# Side-Chain Changes in a Nanobody Directed at ApaG

Target, protein ApaG: MATQITDGVKVSVETVYQPEYSNPENEHFMFAYRITIENLGDYSVQLLRRHWHIFDSNGTHREVEGEGVVGQQPIIEPGEQHEYVSGCNLKSDMGTMGGTYQMLREFDGSLFEVNIPKFDLIAPHRLN

Starting nanobody, numbered sequentially along the chain: QVQLQESGGGLVQPGGSLRLSCAASGFTVSSGSMSWVRQAPGEGREWVSVIWASSDFKYYVDSVKGRFTIARDNVKNTLYLLMDSLKSDDTAVYYCAKAKGDVSPWDPEYWGQGTQVTVSS

Structure prediction before any mutation:
């Protein structure tokens, strides 16, 4: 589990390799990740956009940028959290993800960026 | 050119079932991340179900878990949404959507025209 706090917003990430939904012989490795976003500050924030950087150890780099998370732009009240699960595939058995959320501070309408901690995507290997 | 055409909507009683179809052209349904997104009048869009490119890894919104099933048919090049135990809250226009390449299924590039599902007694 990786954790980072930016301006009172705590982001925690857990990842799980999905062997049932992967096919290593065809270079297809599926990972699920669960993200928890906790508002440790004093004012409501709203998640507006996400921006991911995905590195596959085959040397490729992908970026994903879009509105919300899993189709939602949650408003997170002080002391509350939002949790979601999503997935990412790789063409190799290891890589990394990391990025940012763009947040809206509802009190004054200002925008700020929250870091998503960099985390590993690693499929377990069996010894021969 | 990517095109998506939904069908199979209609009027059904609560507890009933429907199968939505999304005929795809311009790509192979297995190669793209695809989704079913619904919108009721006066409401925002809700991602109902997602299936990742080249995988059977799937997502369902909590309100439909155990009732809806997303599936591909590579022979017919069609995406399905099998809807069981329908409730009035499922009333909406249902859209088939495709992400560009194998990028996030939450950011569709192409949309179908939608098919109306109405659940009422």
């Amino acid at each position: 589990m990786a954790t980072q706090i930016t301006d009172g917003v705590k982001v925690s990430v857990e990842t799980v390799y999905q062997p049932e939904y992967s096919n290593p012989e065809n270079e297809h490795f599926m990972f699920a990740y669960r993200i928890t976003i906790e508002n440790l500050g004093d004012y409501s924030v709203q998640l507006l956009r996400r921006h991911w950087h995905i590195f596959d150890s085959n040397g490729t780099h992908r970026e994903v940028e879009g509105e919300g998370v899993v189709g939602q732009q949650p408003i997170i009240e002080p002391g509350e959290q939002h949790e979601y699960v999503s997935g990412c595939n790789l063409k190799s058995d290891m890589g990394t993800m990391g990025g940012t959320y763009q947040m809206l501070r509802e009190f004054d309408g200002s925008l700020f960026e929250v870091n998503i901690p960099k985390f590993d995507l690693i499929a377990p290997h069996r010894l021969n | 050119q990517v095109q998506l055409q939904e069908s199979g909507g209609g009027l059904v009683q609560p507890g009933g079932s429907l199968r939505l179809s999304c005929a795809a052209s311009g790509f192979t349904v297995s190669s793209g991340s695809m989704s079913w997104v619904r919108q009721a009048p006066g409401e925002g869009r809700e991602w109902v179900s997602v299936i990742w490119a080249s995988s059977d890894f799937k997502y369902y919104v909590d309100s439909v878990k155990g009732r809806f099933t997303i599936a591909r048919d590579n022979v017919k090049n069609t995406l399905y949404l099998l809807m069981d135990s329908l409730k009035s809250d499922d009333t909406a226009v249902y859209y088939c959507a495709k992400a560009k390449g194998d990028v996030s299924p939450w950011d569709p590039e192409y949309w179908g025209q939608g098919t109306q599902v109405t659940v009422s007694s």

Binding was never measured; every structure and outcome described here is a computational prediction.

## 1. D102T

The change D102T, in CDR3, made predicted binding far weaker than that of the starting design, which remained the incumbent. D102 had formed a salt bridge with target R62, whereas the threonine design could not be placed on ApaG with confidence. Threonine is neutral and branches close to the backbone, so either the lost charge or an altered loop shape may have been responsible.

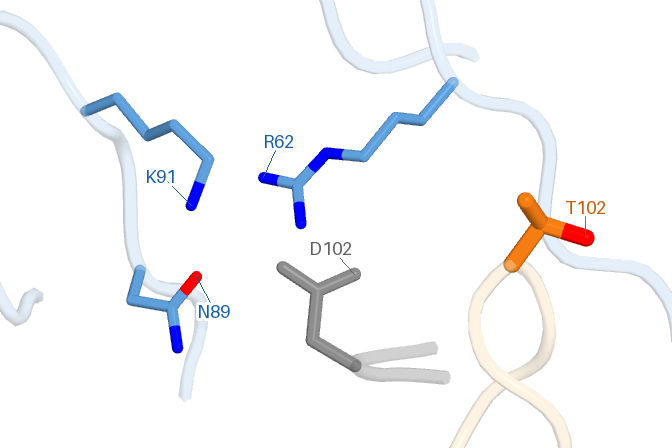
D102T laid onto the earlier design's pose, with the old side chain gray, the new one orange, and target R62, N89 and K91 blue. These views use one predicted model apiece and draw its polar contacts as dashes; the text goes by what most predictions agree on, which may be fewer bonds.

## 2. G101D

With G101D, also in CDR3, the design came out ahead in the prediction and became the incumbent. The glycine had made no consistent contact with ApaG, and the aspartate only grazed target R62 and E63. Such marginal contacts did not explain the gain, although a less flexible loop or attraction to the arginine could have contributed.

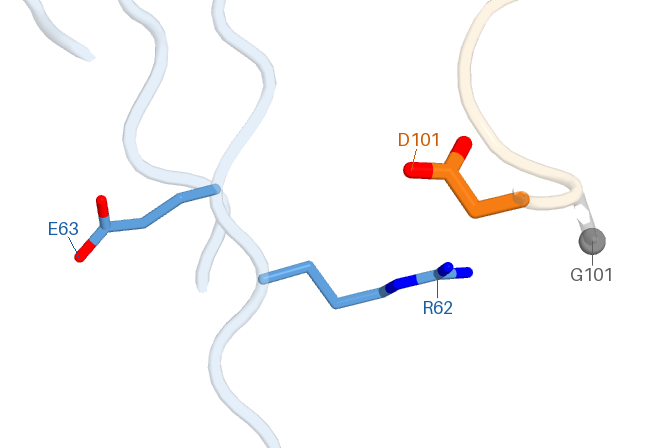
G101D with target R62 and E63.

## 3. D56A

The CDR2 change D56A underperformed the incumbent in silico by a wide margin. Alanine still lay against target Y21, as aspartate had, but two contacts disappeared elsewhere: binder F57 left target G87, and binder D102 lost its salt bridge to target R62. The carboxylate may therefore have helped to position the binding loops, a role that a methyl group could not fill.

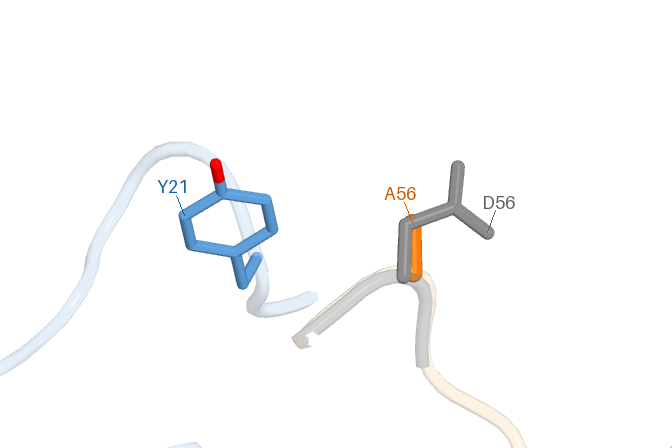
D56A with target Y21.

## 4. D107N

Predicted binding was much weaker after D107N in CDR3. The aspartate had formed a salt bridge with target R50. Asparagine, similar in shape but uncharged, made hydrogen bonds to that arginine and to the backbone of target E65, and the nanobody shifted on the surface. Neutral hydrogen bonds were apparently a poor substitute for the ion pair.

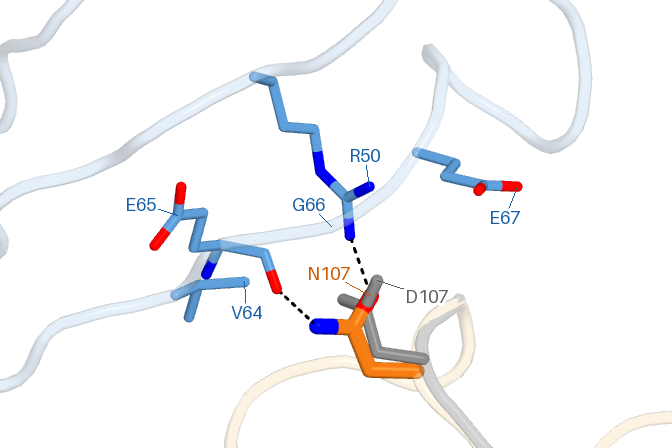
D107N with target R50 and V64 through E67.

## 5. Y59E

Y59E, in CDR2, was predicted to be strongly deleterious. The tyrosine had only brushed target V70 and Q72, yet no reliable binding arrangement emerged with glutamate. These light contacts did not account for so large an effect. The ring may have supported neighbouring binder residues, or a charge may have been unwelcome beside the nonpolar valine.

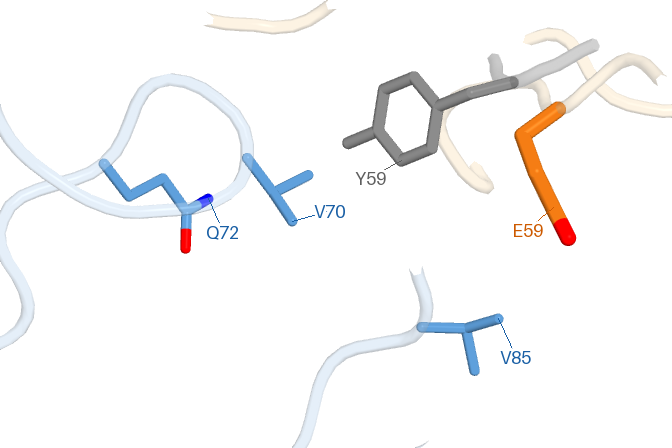
Y59E with target V70, Q72 and V85.

## 6. W52R

The design carrying W52R in CDR2 fell far behind the incumbent in the prediction. Binder W52 had rested on target M30, S86 and G87 and formed a hydrogen bond to the backbone of G87. Glycine leaves a strand's backbone exposed, which suits a flat indole ring bearing a hydrogen-bond donor. Arginine instead leaned against target H28 and hydrogen-bonded to it, with the nanobody docked differently, suggesting that a flexible donor could not replace the ring.

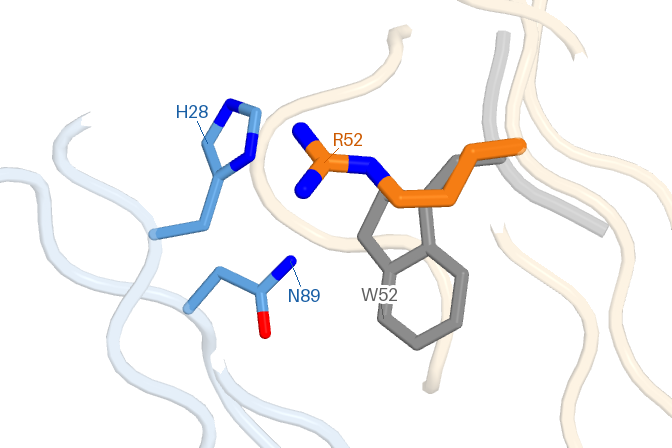
W52R with target H28 and N89, the old binder laid onto the new pose.

## 7. W52T

W52T, at the same binder position, greatly weakened predicted binding. Threonine retained none of the tryptophan's contacts with target M30, S86 and G87 and found no lasting partner, and the binding orientation again changed. Since neither a long charged residue nor a small polar one preserved the arrangement, the broad aromatic face probably served as an anchor.

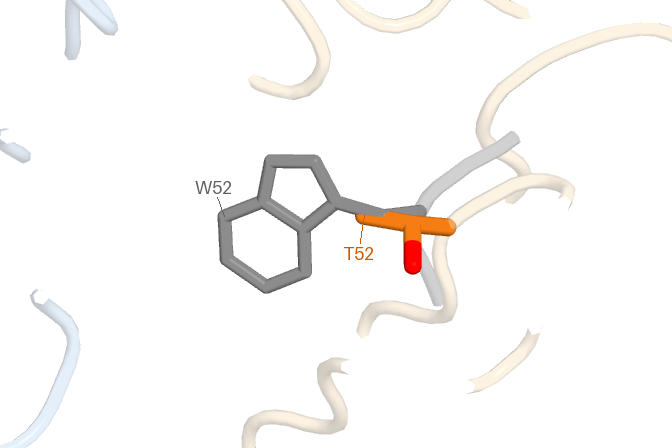
W52T, the old binder laid onto the new pose, with no target residue near enough to be drawn.

## 8. S54N

The CDR2 change S54N outperformed the incumbent in silico and was carried forward together with G101D. Serine and asparagine both lay against H28 in a target loop, so the contacts offered no clear explanation. The larger, planar amide may simply have fitted the histidine more closely.

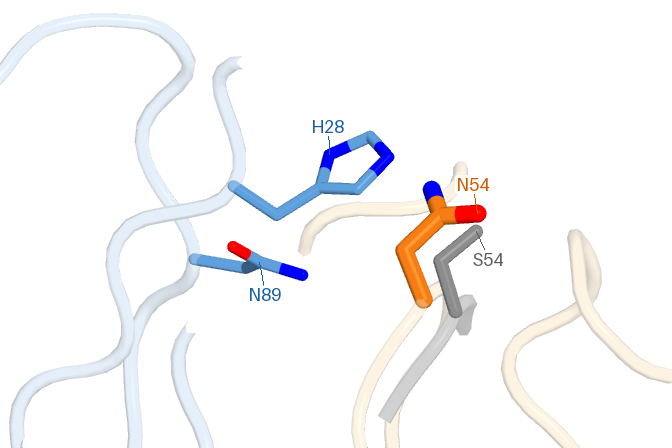
S54N with target H28 and N89.

## 9. F57R

Introducing F57R into CDR2 left predicted binding far weaker than that of the new incumbent. The phenylalanine had nestled among target Q18, Y21, M30, A32 and G87, spanning loop and strand residues. With arginine, the prediction did not settle on a dependable complex. This largely nonpolar patch probably offered little compensation for stripping water from a charged group.

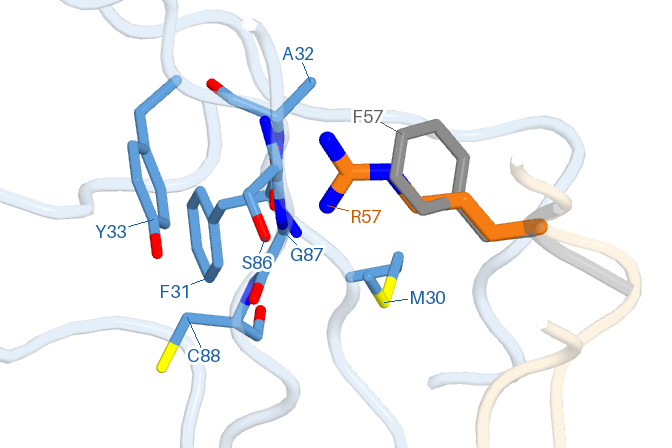
F57R laid onto the earlier design's pose, with target M30 through Y33 and S86 through C88.

## 10. F57W

F57W came out behind in the prediction, though less severely than the arginine design. Tryptophan kept the contacts with target Y21, M30, A32 and G87 and reached V85 and S86, but gave up Q18. Neighbouring binder D56 also lost its contact with target Y21. The patch seemed to accept another aromatic ring, with the extra bulk disturbing the fit along the target loop.

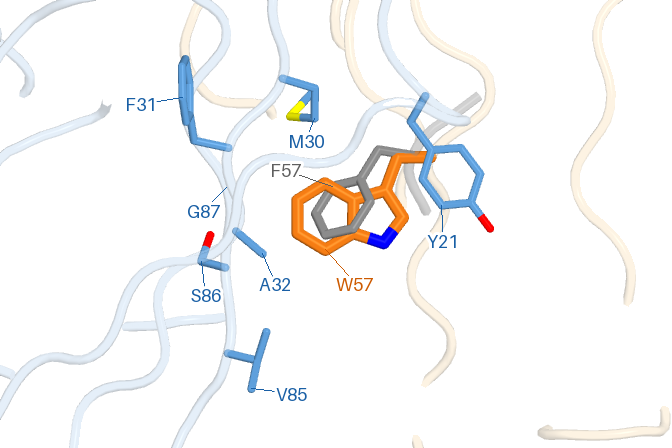
F57W with target Y21, M30 through A32 and V85 through G87.

## 11. D107N in the S54N background

D107N, now made in the incumbent containing S54N, was again predicted to be deleterious, by a smaller but clear margin. As before, the salt bridge to target R50 gave way to hydrogen bonds with that residue and the backbone of target E65. A loss in both backgrounds strengthened the inference that the charge itself mattered.

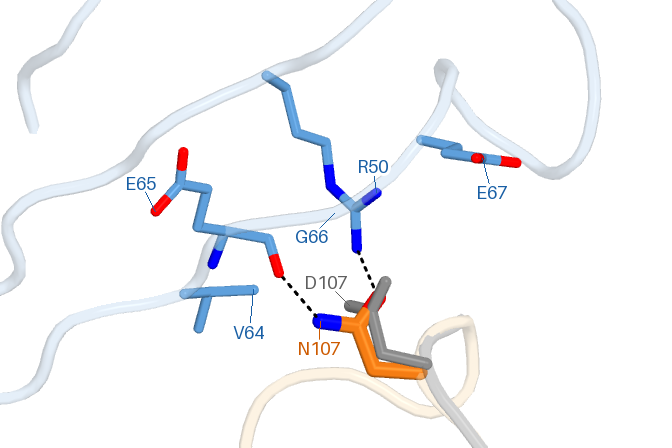
D107N in the S54N background, with target R50 and V64 through E67.

## 12. Y59E in the S54N background

Y59E, repeated in the same incumbent, underperformed heavily in silico. Here the tyrosine had sat against target V70, while glutamate merely skimmed target V85. Binder F57 also lost contact with target Q18, and binder S104 with target V64. Because the disturbance reached both CDR2 and CDR3, the tyrosine plausibly helped to seat the interface as a whole.

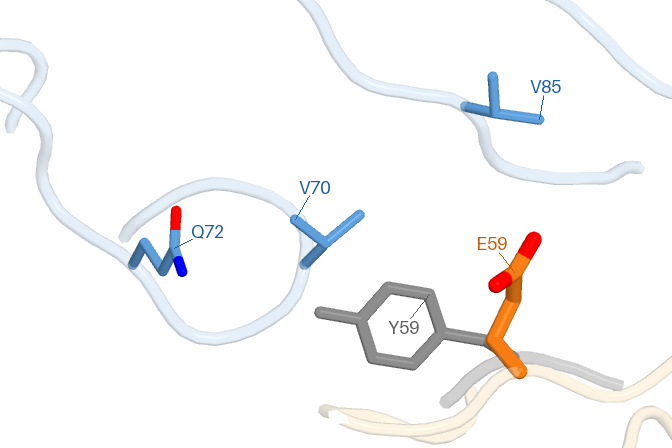
Y59E in the S54N background, with target V70, Q72 and V85.

## 13. F57I

With F57I, predicted binding was much weaker. Where phenylalanine had engaged target Q18, Y21, M30, A32 and G87, the isoleucine design yielded no trustworthy placement. Hydrophobic character alone thus appeared insufficient. Taken with the arginine and tryptophan designs, this pointed to a preference for a flat ring of about the size of phenylalanine.

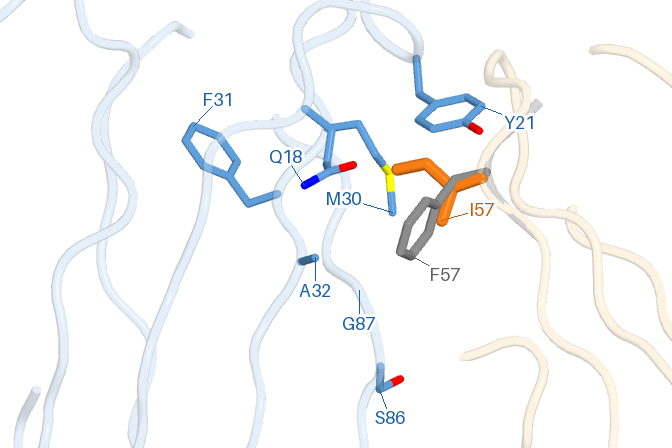
F57I laid onto the earlier design's pose, with target residues including Q18, Y21, M30, A32 and G87.

## 14. V103K

The CDR3 change V103K put the design far behind in the prediction. In the incumbent, the valine had made a hydrophobic contact with target I54. Lysine had only a glancing contact with target R62, and the nanobody adopted another orientation. Loss of the compact nonpolar contact and repulsion from the arginine were both plausible causes.

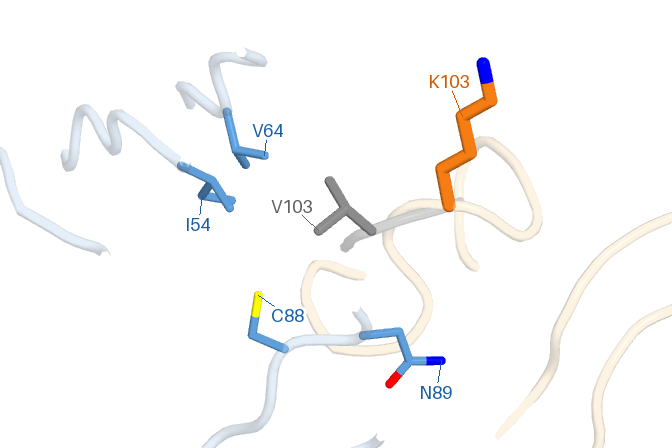
V103K with target I54, V64, C88 and N89.

## 15. S104D

S104D, in CDR3, was predicted to be beneficial and was retained. The serine's hydrogen bond to target R50 became a salt bridge, while contact with target V64 persisted. The arginine now paired with both binder D104 and D107, a likely source of the gain. Elsewhere, binder D101 settled against target V64, and binder D102 lost its salt bridge to target R62. That bridge was evidently dispensable here, so its loss may not have been the whole explanation for D102T.

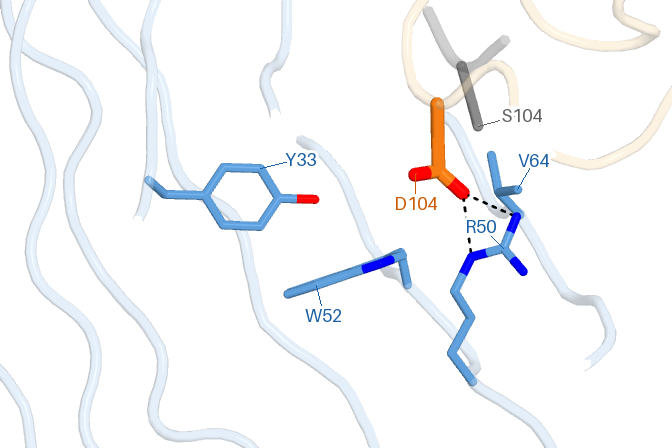
S104D with target Y33, R50, W52 and V64.

## What the predictions favored

The best design combined G101D, S54N and S104D, and its predicted binding was far stronger than that of the starting nanobody, with a confidently modelled interface.

Final sequence: QVQLQESGGGLVQPGGSLRLSCAASGFTVSSGSMSWVRQAPGEGREWVSVIWANSDFKYYVDSVKGRFTIARDNVKNTLYLLMDSLKSDDTAVYYCAKAKDDVDPWDPEYWGQGTQVTVSS

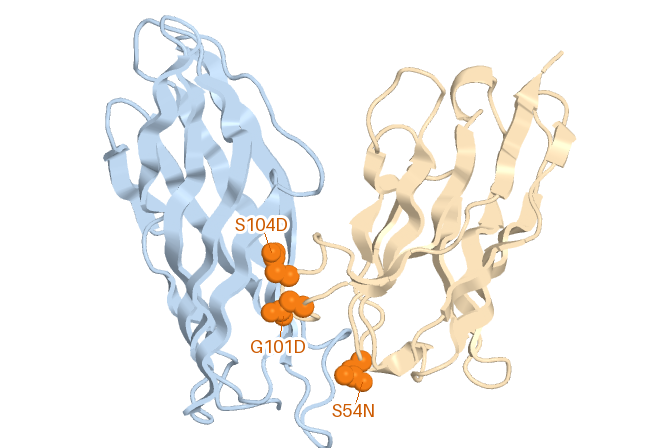
The final complex, with ApaG pale blue, the nanobody pale orange, and the side chains introduced by S54N, G101D and S104D as orange spheres.

In CDR2, the predictions favored aromatic side chains of particular shapes: tryptophan at 52 over target M30, S86 and G87, phenylalanine at 57 among target Q18, Y21, M30 and A32, and tyrosine at 59 against target V70. Beside them, asparagine was preferred to serine at binder position 54, and aspartate to alanine at 56.

In CDR3, they favored aspartates at 104 and 107 to pair with target R50, and a compact nonpolar residue at 103 against target I54. Aspartate was also preferred at binder positions 101 and 102, for less certain reasons. Binder W47 contacted target G71, and binder W106 engaged target V70 and S86, but neither tryptophan was varied.

The predictions argued against replacing the CDR2 rings with charged or smaller side chains, enlarging the ring at 57, placing lysine at 103, or removing the charge at 56, 102 or 107. Added negative charge helped only in particular places: the favored binder presented carboxylates near the arginines of ApaG and kept well-fitted rings on its nonpolar surface.